The starting design was a 116-residue nanobody (VHH), modelled with its three CDR loops and one framework face lying against a mostly helical segment of an AAA ATPase. All structures and outcomes described here were computed, and none was measured in an experiment.

Target sequence: MRNNPCKTELKVARSQRNKLRTMSAKLKEMSCEWDGLSGWLETESEQLAESIDRHLEALEDQIREWSEGTDNREGY

Starting nanobody: QLQLVESGGGLVQAGGSLRLSCTASGSTSEMGWFRQGPGKEREFVAVIWVKDGDTRYVDSVKGRFTISRDNAKNTLYLQMNSLKSEDTAVYYCAAWVLGKYATQYWGKGTRVTVSS

Folding the sequences together gives this model.
């Protein structure tokens, strides 16, 4: 297999994706604990999960680009 | 508007198994299951990321429940094994659509009753 010039970046990104997915799921759990107790804290947990999910979408795009061997690093 | 239709609920004895299905009318970024037991608040059960099939579960169902998805049919599954009376609930399919505004959609639910 060819060496990927983004191997280090991919390793870090995939590790962080795993951690961020765990956090998003935990926030979905936490939001349910507020159901019937505090509408605003329920919403806060949902909004944090949503923010993580948006970041995950961008991270997925970057992982795809690095997986294809594309170097997008700043420096042009 | 995204529509979610659950099926597969029913009455099952403790220790038994059941598979729930949920068909989505359109594309989603994530799909998942929540449940609400009698006299309890809704709780998260499991989520799957559509792009690569990665999953996360609430601790109480790990090793017993498996979330999966048939991408061609836009259909989400929940395989529930080693069922306990504590699993008795209405199970809701959920989906997240991430675009300019993230939006969460819910099904109407399917009832699961686990008899002891």
């Amino acid at each position: 297999m060819r060496n990927n010039p983004c191997k280090t970046e991919l390793k870090v990104a995939r590790s962080q994706r795993n951690k961020l997915r765990t956090m998003s799921a935990k926030l979905k759990e936490m939001s349910c604990e507020w159901d019937g107790l505090s509408g605003w804290l329920e919403t806060e947990s949902e909004q944090l999960a949503e923010s993580i999910d948006r970041h995950l979408e961008a991270l997925e795009d970057q992982i795809r680009e690095w997986s294809e061997g594309t170097d997008n690093r700043e420096g042009y | 508007q995204l529509q979610l239709v659950e099926s597969g609920g029913g009455l099952v004895q403790a220790g038994g198994s059941l598979r729930l299905s949920c068909t989505a009318s359109g594309s989603t970024s994530e799909m998942g299951w929540f449940r609400q037991g009698p006299g309890k608040e809704r709780e998260f059960v499991a989520v799957i990321w559509v792009k690569d099939g990665d999953t996360r579960y609430v601790d109480s169902v790990k090793g017993r429940f498996t979330i999966s998805r048939d991408n061609a049919k836009n259909t989400l599954y929940l395989q529930m094994n080693s069922l306990k009376s504590e699993d008795t609930a209405v199970y809701y399919c959920a989906a997240w659509v991430l675009g300019k505004y993230a939006t969460q959609y819910w099904g109407k639910g399917t009832r699961v009753t686990v008899s002891s």

Residues are numbered sequentially along each chain, without an antibody numbering scheme. In and around CDR2, binder W49, D52, D54 and R56 surrounded target R21, while K51 formed a salt bridge with target D61. Framework residues F34, R42 and F44 covered target K28, E29 and C32. In CDR1, E30 paired with target K28 but lay near the like-charged target D53, and CDR3 residues W96 and L98 rested against those two residues, respectively.

The first design carried W49N in CDR2 and came out far behind the starting nanobody in the prediction. The tryptophan had lain against target R21, whereas the asparagine variant could not be placed reliably. A small amide probably could not replace the broad surface that an indole ring offers to arginine.

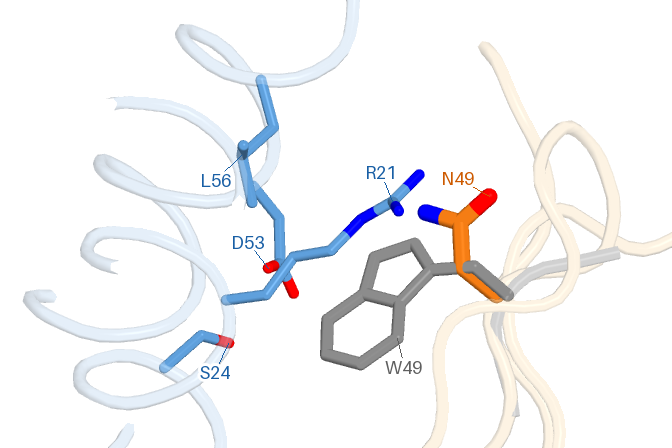
W49N laid onto the earlier pose near target R21, S24, D53 and L56, with the old side chain gray, the new one orange and target residues blue. The close-ups each come from a single predicted structure, whose polar contacts are dashed; some don't hold up in repeat predictions, and the text doesn't count them.

Pairing K100R with Y101V in CDR3 left predicted affinity about the same. Lysine and arginine at binder position 100 both only grazed target R54, as did the valine, while the tyrosine had lacked a steady partner. The starting nanobody remained the current lead.

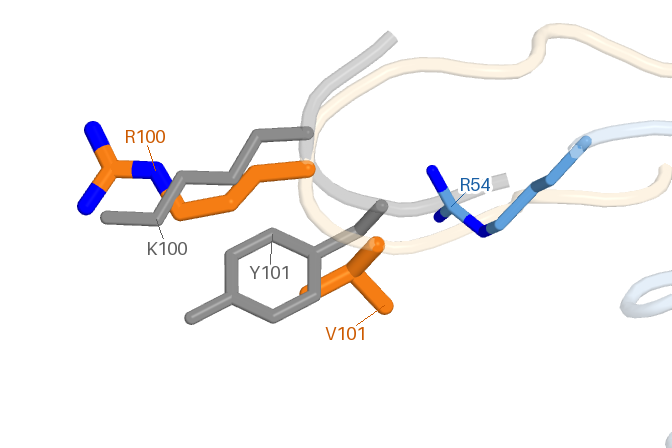
K100R and Y101V beside target R54.

The CDR1 swap S29N was expected to enhance affinity greatly, and this design became the current lead. Serine had made no lasting contact, but asparagine hydrogen-bonded to target E57. Its longer side chain plausibly brought a donor within reach of the carboxylate.

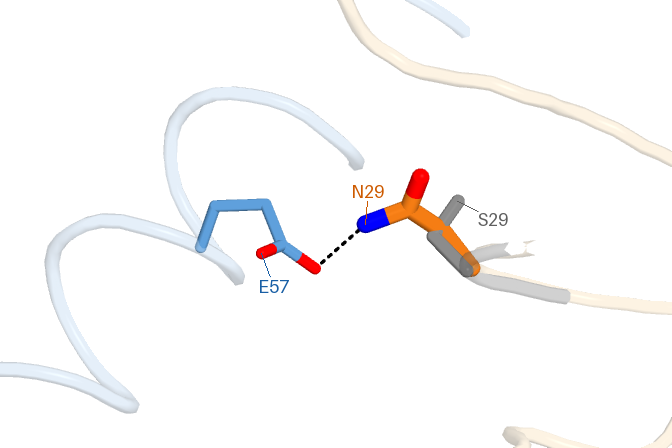
S29N with target E57.

With D52F in CDR2, the next design fell far behind the current lead in the prediction. The aspartate had formed salt bridges with target R17 and R21, and no reliable pose emerged with phenylalanine. This basic patch seemed to need a countercharge that an aromatic ring could not supply.

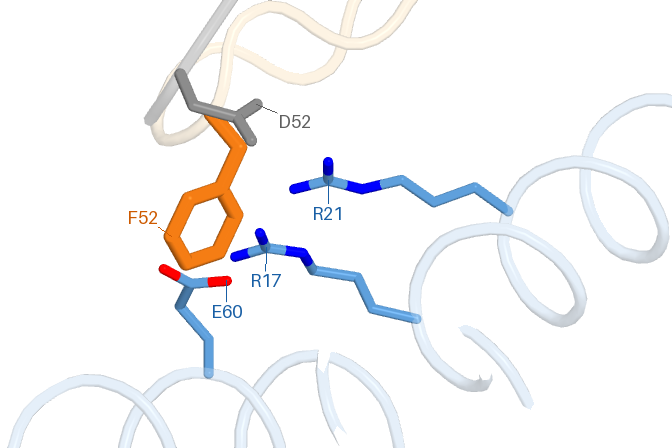
D52F laid onto the earlier pose near target R17, R21 and E60.

Q104R, near the end of CDR3, came out ahead in the prediction and was carried forward with S29N. Where glutamine had found no consistent partner, arginine lay against target E46 and formed a salt bridge with it. A long, positive side chain appeared to suit this acidic stretch of helix.

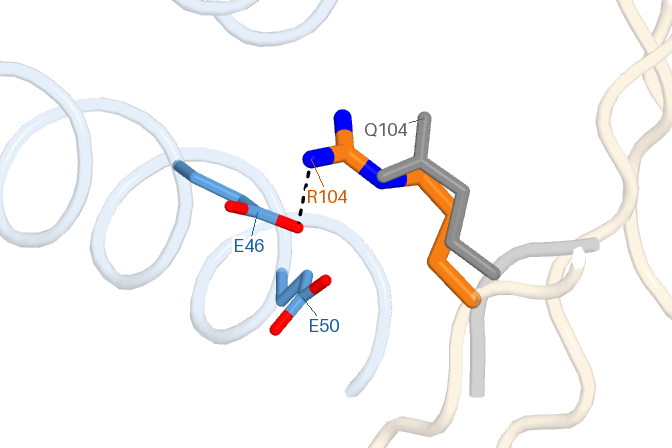
Q104R with target E46 and E50.

At the framework edge of CDR2, V47E was expected to reduce affinity sharply. Valine had only brushed target A25, yet the variant had no dependable pose. So slight a contact did not explain the loss, although burying a charge between the two proteins may have been costly.

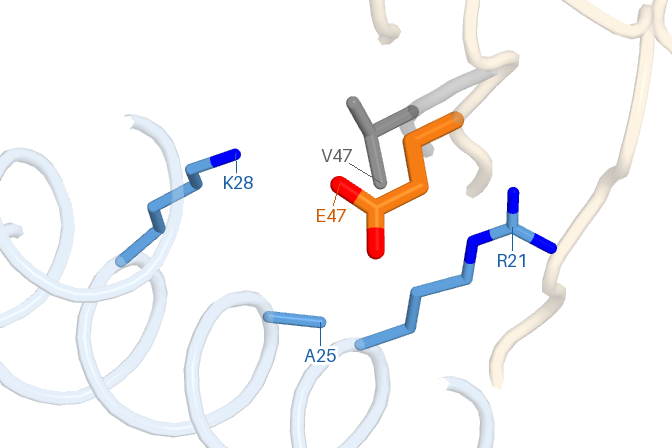
V47E near target R21, A25 and K28.

The CDR1 swap E30H finished about level with the current lead in the prediction and was not kept. Histidine replaced the salt bridge to target K28 with hydrogen bonds to target K28 and D53, removing a close pairing of negative charges. Binder N29, however, lost its hold on target E57, so gains and losses may have cancelled.

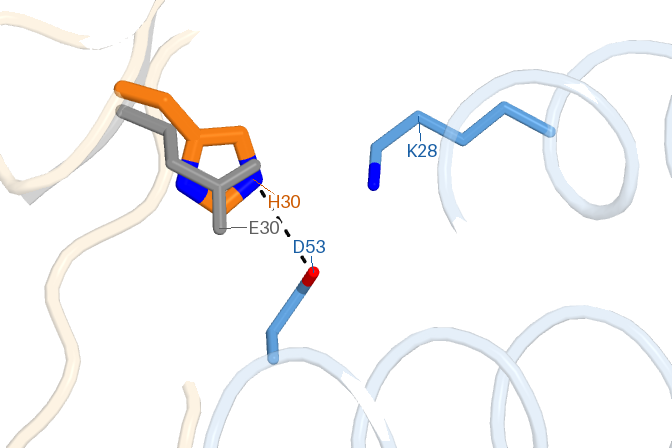
E30H with target K28 and D53.

R104N in CDR3 put the next design behind in the prediction. The short, neutral asparagine only skimmed target E46, with which arginine had formed a salt bridge, and binder N29 lost contact with target E57. New contacts from binder G99 and Y101 apparently did not compensate. Both amides tried at position 104 thus trailed arginine.

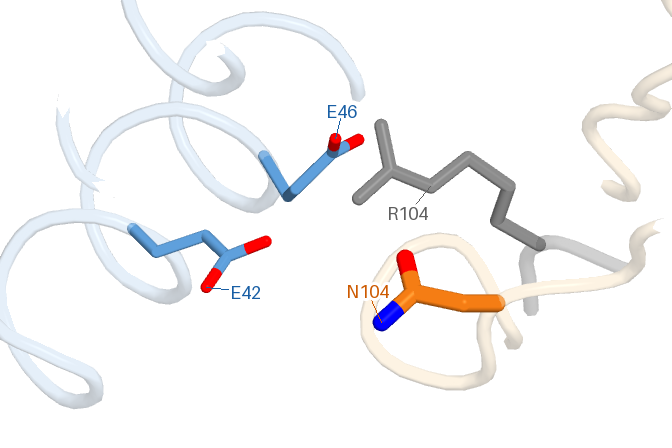
R104N near target E42 and E46, with the old binder laid onto the new pose.

Introducing N29K into CDR1 was expected to reduce affinity. Lysine formed a salt bridge with target E57 in place of the asparagine's hydrogen bond and close packing, and binder L98 lost contact with the same glutamate. The fit of a compact amide may have mattered more here than an opposite charge on a flexible chain.

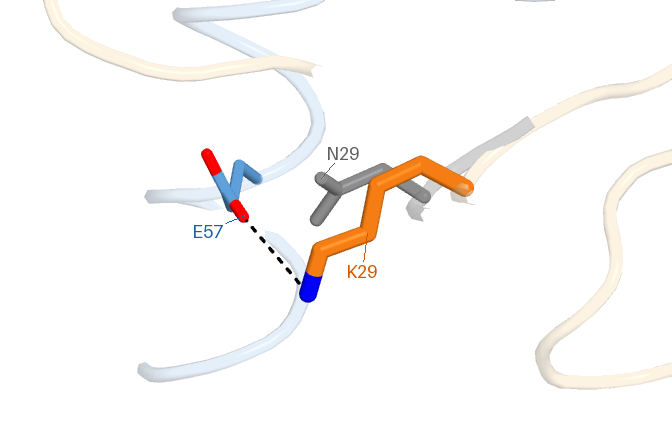
N29K beside target E57.

A design combining E30N in CDR1 with K51R in CDR2 came out ahead in the prediction and became the current lead. In the preceding lead, binder K51 had simply rested against target E60. Arginine kept that contact, formed salt bridges with target E57 and D61 and hydrogen-bonded to the E57 backbone, despite lying near the positive target R64. Binder N30 gave up the salt bridge to target K28 but removed a negative charge beside target D53. Either swap, or both, could have supplied the gain.

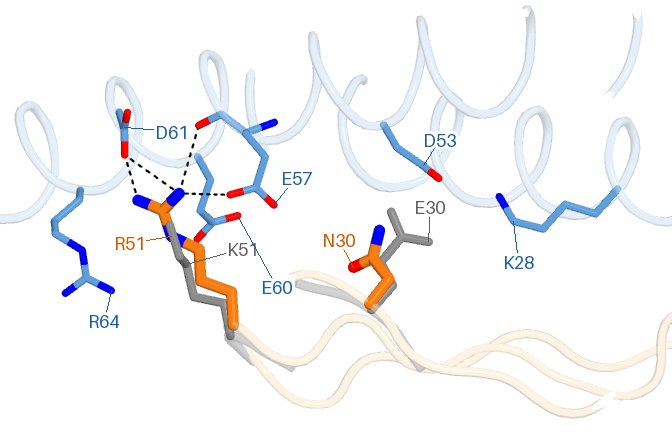
E30N and K51R with target K28, D53, E57, E60, D61 and R64.

When N29K was made in this new background, it landed far behind in the prediction. Lysine both lay against target E57 and paired with its charge, but the asparagine's hydrogen bond was gone, as was the one from binder R51 to the E57 backbone. The two long, positive side chains may have competed for one glutamate.

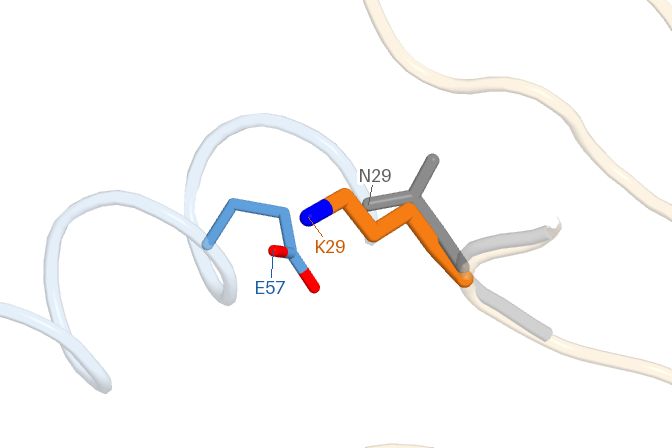
N29K with target E57.

Predicted affinity hardly moved with G99E in CDR3, and the current lead stood. The glycine backbone had hydrogen-bonded to target R54, whereas glutamate made no persistent contact. That bond therefore seemed to contribute little.

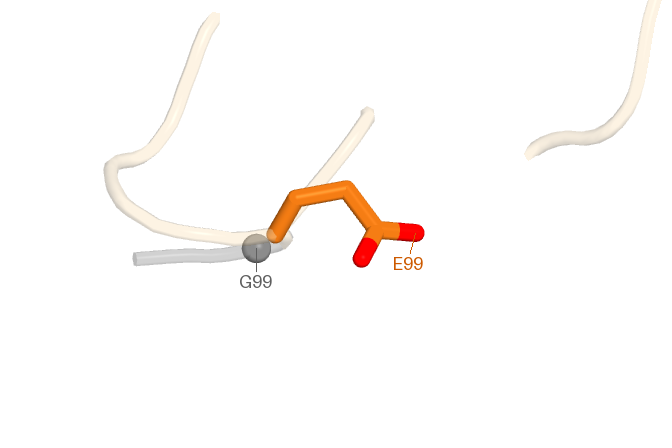
G99E, with no target residue close enough to be drawn.

Together, R51K in CDR2 and W96F in CDR3 were expected to reduce affinity substantially. Lysine stayed against target E60 but lacked the arginine's bonds to target E57 and D61. Phenylalanine still touched target K28 but, being smaller and having no ring NH, lost the tryptophan's packing against target E50 and its hydrogen bonds to target E46 and E50. The cost could not be divided between the two swaps.

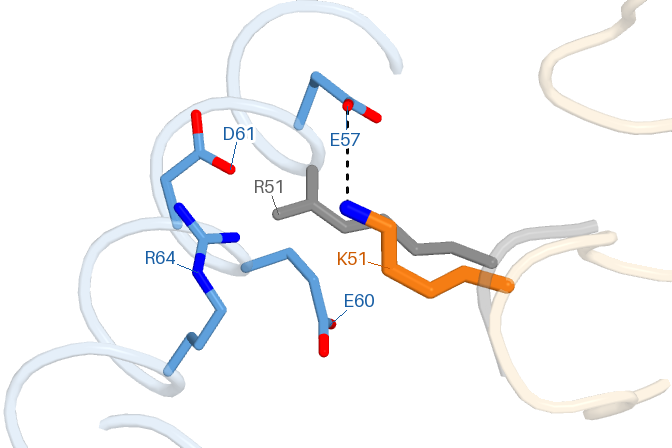
R51K near target E57, E60, D61 and R64.

The design carrying A102R in CDR3 came out behind in the prediction. Alanine had sat against target E50, while arginine found no steady partner despite its complementary charge. Contacts shifted elsewhere too, with new hydrogen bonds appearing but the salt bridge from binder R42 to target E42 disappearing. The position may have had room only for a small residue.

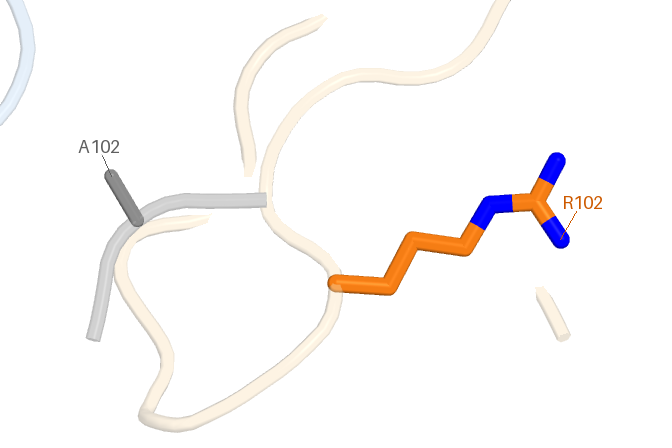
A102R, with the old binder laid onto the new pose and no target residue close enough to be drawn.

Reversing a charge at the far end of CDR2 with R56E was expected to reduce affinity. Glutamate preserved the packing against target R21 and A25 and the hydrogen bond to target T22, but lost the bonds to target N18 and its backbone. Arginine's reach and multiple donors probably accounted for the difference.

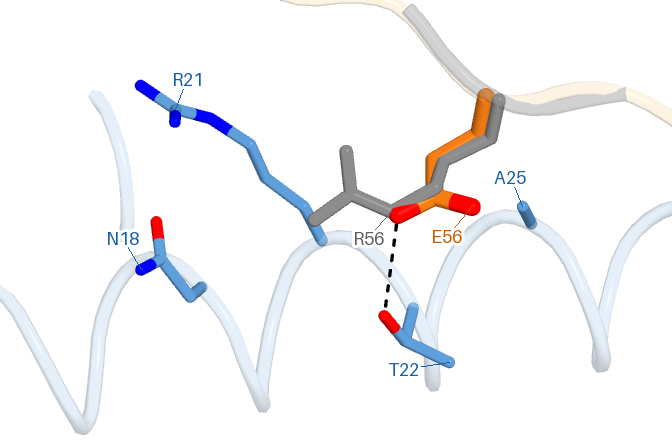
R56E with target N18, R21, T22 and A25.

K100Q in CDR3 ran about even with the current lead in the prediction and was not adopted. Both residues hydrogen-bonded to target R54 through the binder backbone, which may explain why the side chain mattered little.

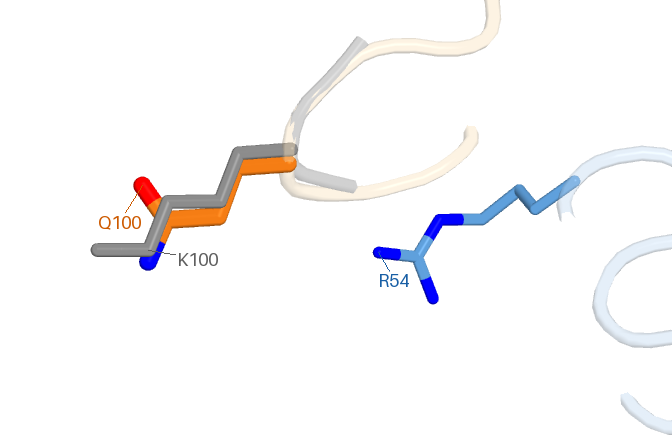
K100Q beside target R54.

Combining W49N and R51K in CDR2 left the design far behind in the prediction. The tryptophan had lain against target R21 and L56, and the arginine had engaged target E57, E60 and D61. With both replaced, no trustworthy pose was obtained. W49N alone had done likewise in the starting nanobody, so it may have been sufficient here.

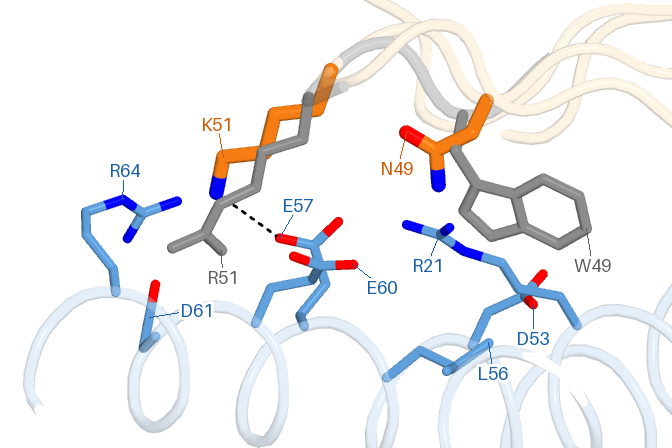
W49N and R51K laid onto the earlier pose near target R21, L56, E57, E60 and D61.

The best design overall carried S29N, E30N, K51R and Q104R, and it came out far ahead of the starting nanobody in the prediction, with a confidently modelled interface.

Final nanobody: QLQLVESGGGLVQAGGSLRLSCTASGSTNNMGWFRQGPGKEREFVAVIWVRDGDTRYVDSVKGRFTISRDNAKNTLYLQMNSLKSEDTAVYYCAAWVLGKYATRYWGKGTRVTVSS

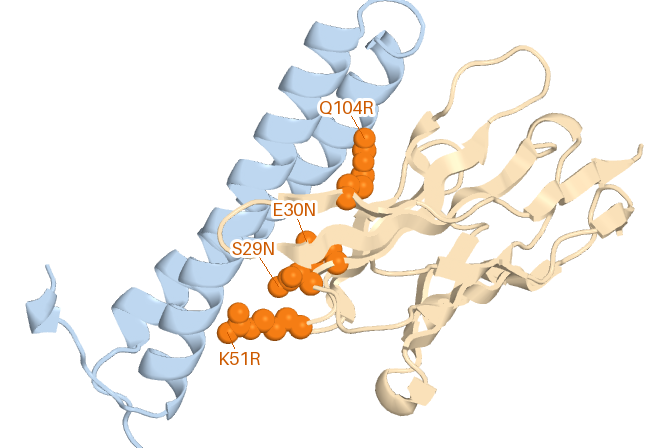
The final complex, with the target pale blue, the binder pale orange and the side chains changed by S29N, E30N, K51R and Q104R as orange spheres.

Against this target, the predictions favored a binder that matched two oppositely charged surfaces. Around target R17, N18 and R21, they preferred a large aromatic residue at binder position 49, a carboxylate at 52 and a long hydrogen-bond donor at 56. Along the largely acidic helix from target E46 to D61, they preferred a compact amide at binder position 29 and arginine at 104. Binder R51 and W96 also made extensive contacts there, although they, like the neutral N30, were assessed only in paired swaps. Framework residues F34 and F44 supplied further packing but were never varied, and binder positions 99 to 101 tolerated the swaps tried.

The predictions disfavored a small polar residue at binder position 49, an aromatic ring at 52, a negative charge at 47 or 56, lysine at 29 and arginine in place of the small alanine at 102. Positive charge near the acidic helix was therefore not enough on its own, and appeared to help only where the side chain could reach a partner while leaving the neighboring contacts largely intact.